Nanobody design review: an EVE domain-containing protein from Priestia

This site on the Priestia EVE domain-containing protein posed a mixed chemical problem. A binder had to cover hydrophobic side chains on a strand and a helix while accommodating polar backbone groups and charged neighbours, many of them acidic. Nothing was measured experimentally; all structures and binding effects were computational predictions.

Target sequence: MHYIYIINDFLVTDQDKIKAEEIVKILLNKKIWVYTPSTPNLKKMQPEDKVVVYMAGEKRKKFVGYFEIAEDINKHNFNGNTEEEEYIFNLFPLAASIKNIQLFETPIYIKDIKNDLEFIKDKKNYGVFLRSSVRAVSEKDFERILIHTN

Starting nanobody sequence: QVQLQESGGGLVQAGGSLRLSCAASGRTFDIRLMGWFRQAPGKEREFVAAINWDTGNTYDADSVKGRFAISRDNAKNTVYLQMNSLKPEDTAVYYCAAVVLVLIGGTDYLRRYWGQGTQVTVSS

Predicted starting complex, target first:
Amino acid sequence: MHYIYIINDFLVTDQDKIKAEEIVKILLNKKIWVYTPSTPNLKKMQPEDKVVVYMAGEKRKKFVGYFEIAEDINKHNFNGNTEEEEYIFNLFPLAASIKNIQLFETPIYIKDIKNDLEFIKDKKNYGVFLRSSVRAVSEKDFERILIHTN
Amino acid sequence: QVQLQESGGGLVQAGGSLRLSCAASGRTFDIRLMGWFRQAPGKEREFVAAINWDTGNTYDADSVKGRFAISRDNAKNTVYLQMNSLKPEDTAVYYCAAVVLVLIGGTDYLRRYWGQGTQVTVSS
């Protein structure tokens, strides 16, 4: 199966947040991804499933990397080495190891590829199709993301 | 470093056929995907077709489905685009693209390479 993981900033307080870039960096350095019991497709995701990561937000809206799920999603008892890590691990009680992490050297911006993606059914209002934390996509759309540059 | 060289473009009458080739050279060991894009005058570049290098699975744009076929020769690191039933709307510069896994500072990156393009002109 093929998925888009959608990440935005995490608000810690009204004036403090963890940026999507830092969250992704933390998770990829630890070779994990994190989830909640309410994560879409939680029960369907399996080892060997393929993932591309999308960073939402006004100045991002871009795909940044690829990985594969390496194990079943389960509860974790991780401890962070920083306040940001502890916040993330407390907020997201489920995790899975990931493998075959591959970053896009040049990010792939959704505005540049949206017309080629079948799951983007309204090209002017494309953001509604990238609102959930996990979206299942066809192999066709997944490979179109990987090959497409602009 | 990977270099892509397209060939096979030219002038053809509507209803005709052309076969484009794109040979990859250099450090080609870790090619993951190859494919074709096109750009007509005054229009944005658009996806045409791609092939996954590991599986051989192919993916076509709807505008060319049933008329164009992408294929490969892994031994030659070459991708082909067979274009049949050509229409004036297919007139464009066709660009080869490759997505290659590269290791930089202990991190795997996907890097995209582009060819210089080959002109396809379909006359009425």

Numbering ran sequentially along each chain, without an antibody scheme. The starting nanobody, the first lead, laid CDR3 along target residues Q102 to E105, while CDR1, CDR2 and the framework met the helix bearing target I147. Each design was made from the current lead and compared with it.

R111N changed a CDR3 arginine that lay against target E105 and formed a salt bridge with it. The predicted interaction with the target suffered. The variant could not be placed reliably, so loss of the charge pair was a plausible but unconfirmed cause.

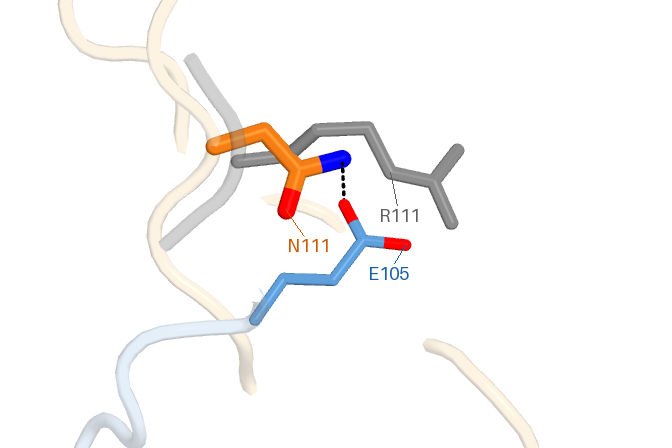
R111N beside target E105, with the old side chain gray, the new one orange and target residues blue. The close-ups each come from a single predicted structure, whose polar contacts are dashed; the discussion ignores those that don't recur across predictions.

L110S replaced a CDR3 leucine that touched target Q102 and F104 while its backbone hydrogen-bonded to those of target L103 and E105. The mutation weakened predicted affinity. No dependable binding geometry emerged; serine was probably too small and polar to replace leucine against the aromatic ring.

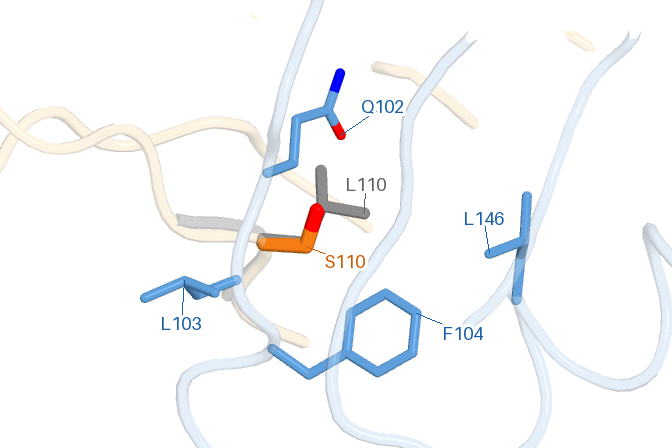
L110S with target Q102, L103, F104 and L146.

N57Y altered a CDR2 asparagine that hydrogen-bonded to target E139. Carrying it, the nanobody was predicted to bind about as well as the current lead, which stayed in place. Tyrosine rested against E139 without the hydrogen bond, suggesting a roughly even trade.

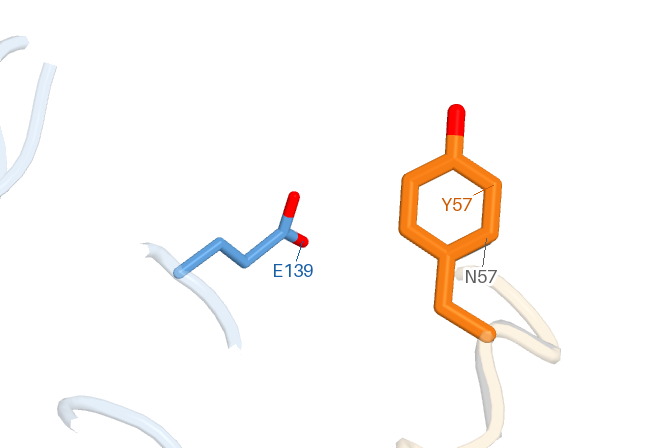
N57Y with target E139.

R112H exchanged a CDR3 arginine that contacted target I108 and T149. With this mutation, predicted binding rose sharply, and the design became the current lead. Histidine nestled against target F104, I147 and T149 and hydrogen-bonded to the backbone of target L146 and H148. Its compact, polar ring apparently suited a spot combining hydrophobic surface with available backbone groups. Elsewhere, binder E44 gained a hydrogen bond to target N115, and one like-charge pairing (binder K65, target K140) gave way to another (binder E46, target D116).

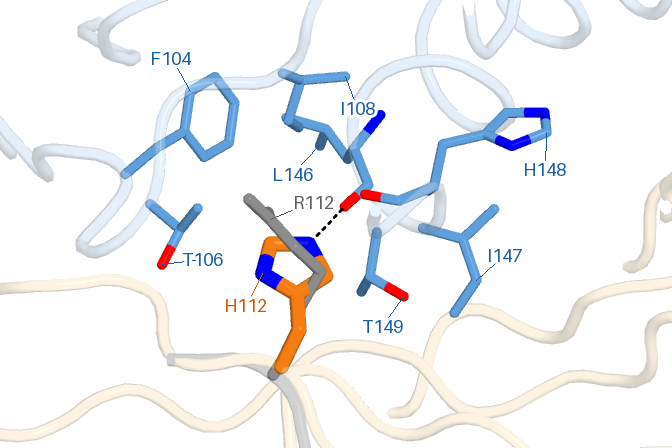
R112H with target F104, T106, I108 and L146 through T149.

D108N changed a CDR3 aspartate that touched target Q102 and paired backbone to backbone with target L103. The modelled interaction benefited, making D108N/R112H the current lead. Asparagine kept the same contacts, so these did not explain the gain. Removing a negative charge near a fairly acidic site may have helped.

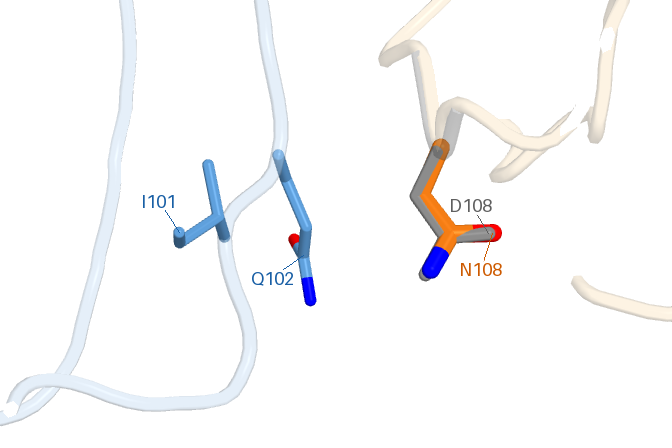
D108N with target I101 and Q102.

L110D returned to the binder leucine lying against target Q102 and F104. It greatly weakened predicted affinity. Aspartate preserved the backbone hydrogen bonds and still touched F104, but lost Q102. Partly burying a carboxylate is costly, and together with L110S this suggested that the position needed a hydrophobic side chain as well as backbone pairing.

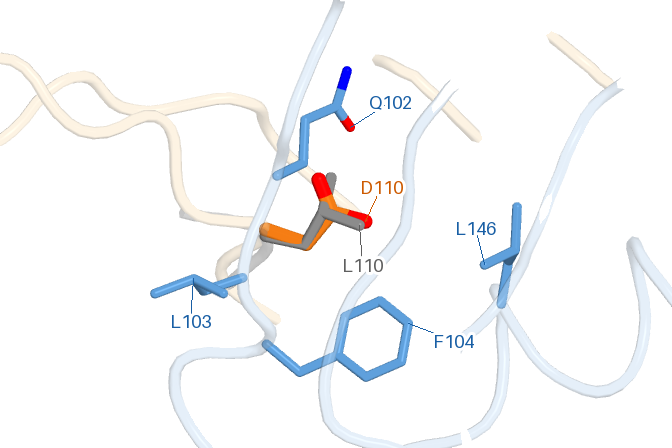
L110D with target Q102, L103, F104 and L146.

R111Y put an aromatic ring in place of the binder arginine paired with target E105. Carrying it, the nanobody was predicted to bind far worse than the current lead. As with asparagine, the bound arrangement was uncertain. That both neutral replacements fared poorly pointed to the salt bridge.

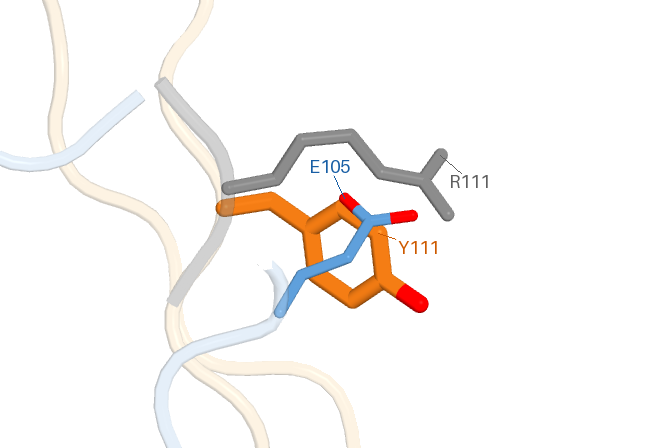
R111Y with target E105.

H112Y replaced the binder histidine, which in the current lead hydrogen-bonded to the backbone of target L146 and touched target I147 and T149. With tyrosine there, computed binding fell steeply. The hydrogen bond survived, but the other contacts did not, suggesting that the larger ring fitted poorly. Binder A50 gained contact with target I147, while binder E44 lost its bond to target N115.

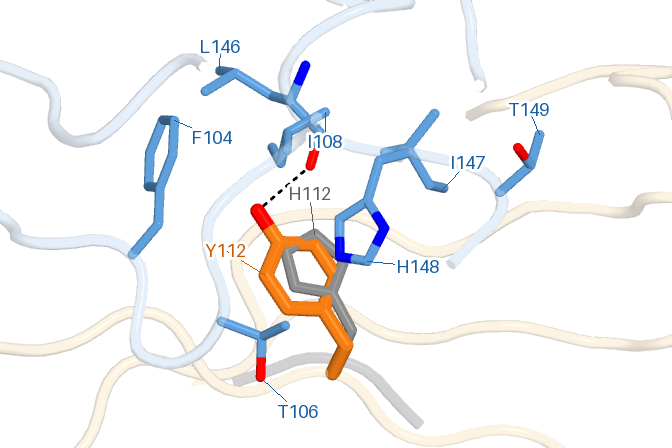
H112Y with target F104, T106, I108 and L146 through T149.

H112L substituted an aliphatic side chain for the same histidine beside target L146, I147 and T149. The predicted interaction suffered badly. Leucine reached only T149, and the backbone hydrogen bond between binder F47 and target D116 disappeared. Of the residues tried here, only histidine combined close packing with hydrogen bonding, which likely explained its advantage.

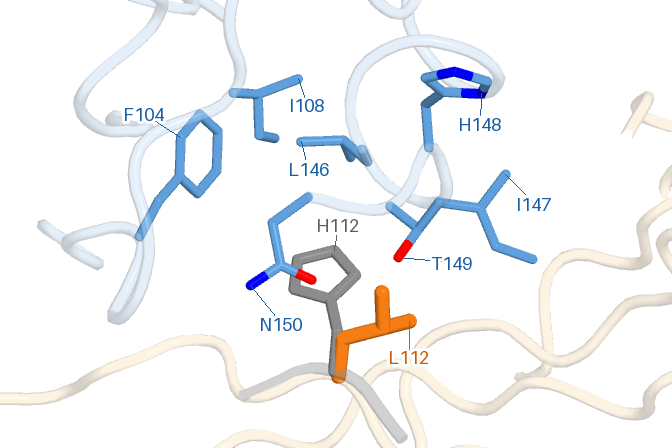
H112L with target F104, I108 and L146 through N150.

R32Q changed a CDR1 arginine that hydrogen-bonded to target Q102 in the current lead. The mutation lowered predicted affinity. Glutamine made no lasting contact with the target, and binder H112 lost touch with target I147. The missing hydrogen bond, the missing charge or that shift could each have contributed.

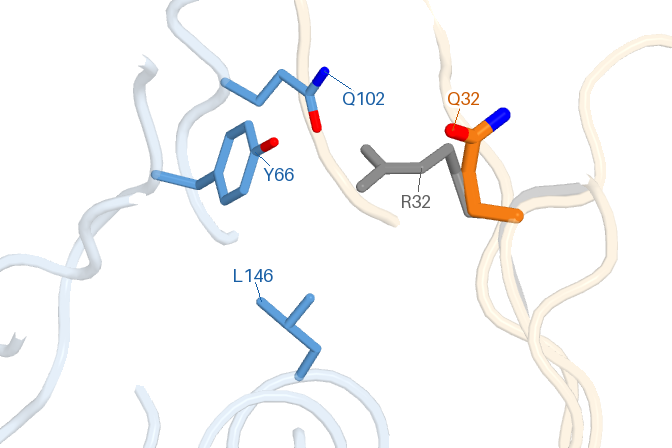
R32Q with target Y66, Q102 and L146.

V99I enlarged a CDR3 valine that sat against target I147. Carrying it, the nanobody was expected to bind far worse than the current lead. Isoleucine still met I147, but binder H112 no longer did. The added carbon may have crowded a closely fitted cluster, although the contact change was modest for so large a loss.

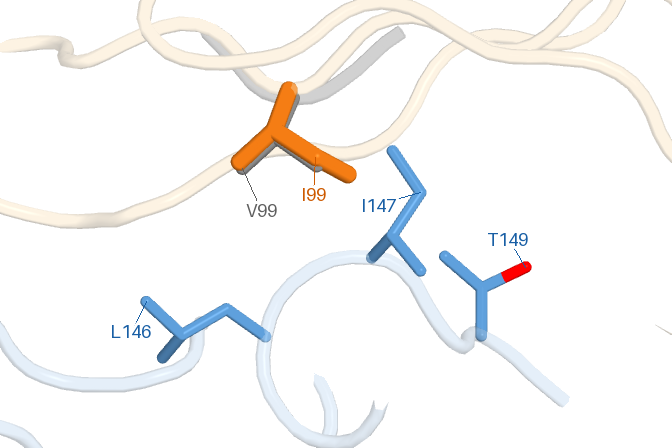
V99I with target L146, I147 and T149.

Y59N shortened a CDR2 tyrosine that hydrogen-bonded to target E139 and lay across target E139, K140 and E143. With this mutation, predicted binding went up, and Y59N/D108N/R112H became the current lead. Asparagine contacted target K140 and R144, hydrogen-bonding to R144 and to the K140 backbone. Binder L33 gained contact with target E143, and binder A97 with target I147. The smaller residue may have let the helix settle closer, outweighing the loss of the bond from binder E44 to target N115 and of the links from binder D60 and D62 to target K140.

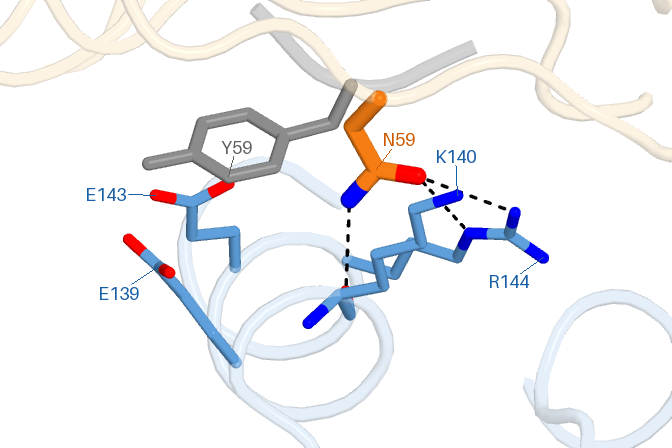
Y59N with target E139, K140, E143 and R144.

Y109D replaced a CDR3 tyrosine that covered target L103 and E105. The computed interaction suffered severely. Aspartate only grazed L103, and probably brought an unwelcome negative charge near E105. Binder R32 also lost its bond to target Q102, and binder N59 its packing against target R144, although binder E46 no longer sat near the like charge of target D116.

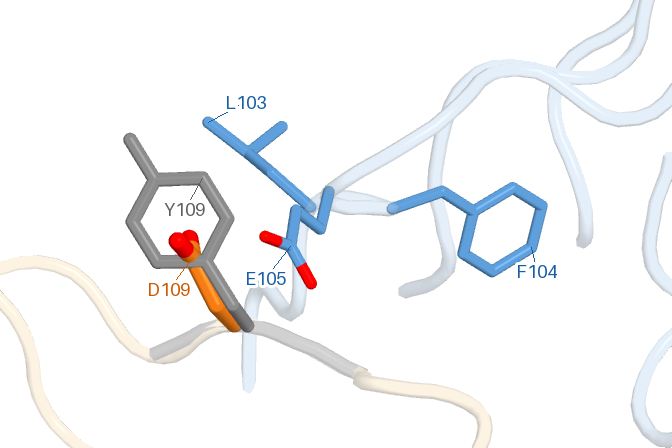
Y109D with target L103, F104 and E105.

R32K swapped the binder arginine bonded to target Q102 for another basic residue. It left predicted affinity about the same and was not carried forward. Lysine, like glutamine, found no steady partner, implying that positive charge mattered more here than the hydrogen bond.

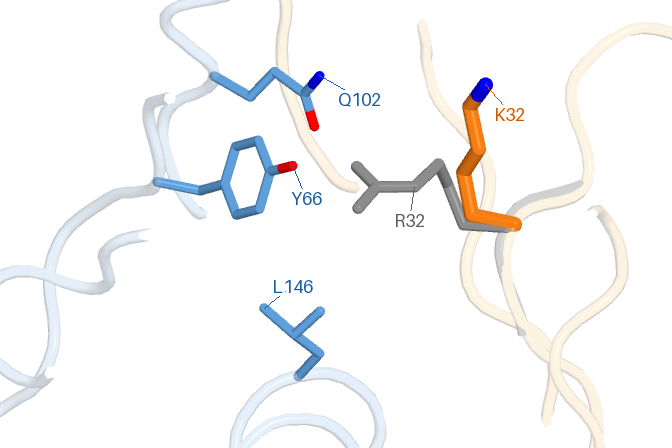
R32K with target Y66, Q102 and L146.

R32Y placed an aromatic ring where that arginine reached target Q102. Carrying it, the nanobody was predicted to bind far worse than the current lead. Tyrosine leaned on target L146 instead. The result fitted a preference for positive charge, with the ring's bulk perhaps adding to the penalty.

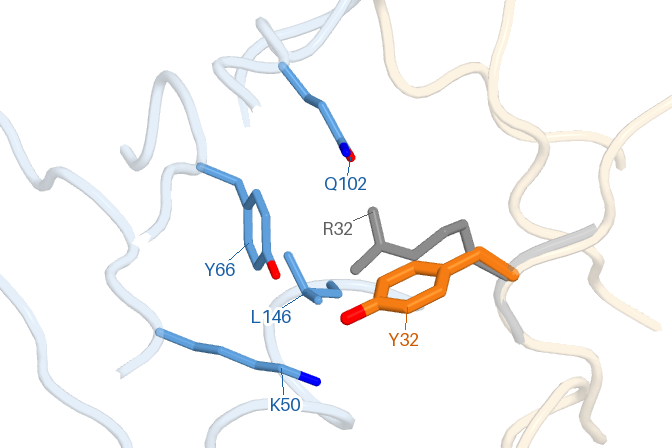
R32Y with target K50, Y66, Q102 and L146.

The best design overall was Y59N/D108N/R112H. Its interface was modelled with confidence, and it was predicted to bind far better than the starting nanobody.

Final sequence: QVQLQESGGGLVQAGGSLRLSCAASGRTFDIRLMGWFRQAPGKEREFVAAINWDTGNTNDADSVKGRFAISRDNAKNTVYLQMNSLKPEDTAVYYCAAVVLVLIGGTNYLRHYWGQGTQVTVSS

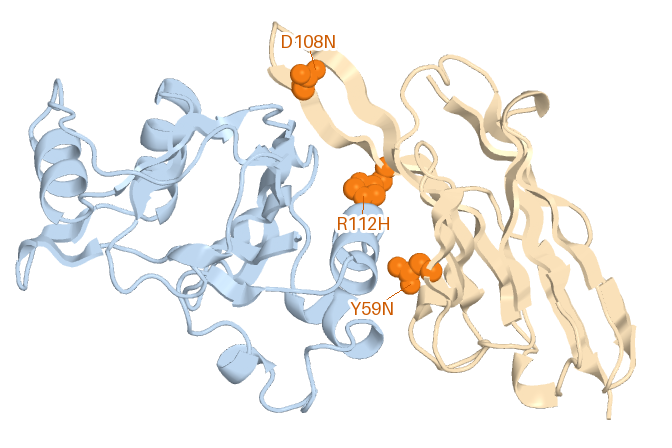
The final complex, with the target pale blue, the binder pale orange and the side chains changed by Y59N/D108N/R112H as orange spheres.

The predictions favored a binder whose CDR3 paired with the backbone of target L103 and E105. Along that stretch they preferred neutral asparagine to aspartate at binder position 108, an aromatic ring at 109, hydrophobic leucine at 110 against target F104, and arginine at 111 opposite target E105. They also favored a close fit around target I147, supplied by binder L33, F37, F47, A97, V99 and H112, with the histidine hydrogen-bonding to the target backbone. Elsewhere on the binder, a small hydrogen-bonding residue suited position 59 and a positive charge suited 32, while 57 accepted asparagine or tyrosine. The binder changes to avoid were acidic residues at 108 through 110, a small polar residue at 110, loss of charge at 32 or 111, extra bulk at 99, and arginine, tyrosine or leucine at 112.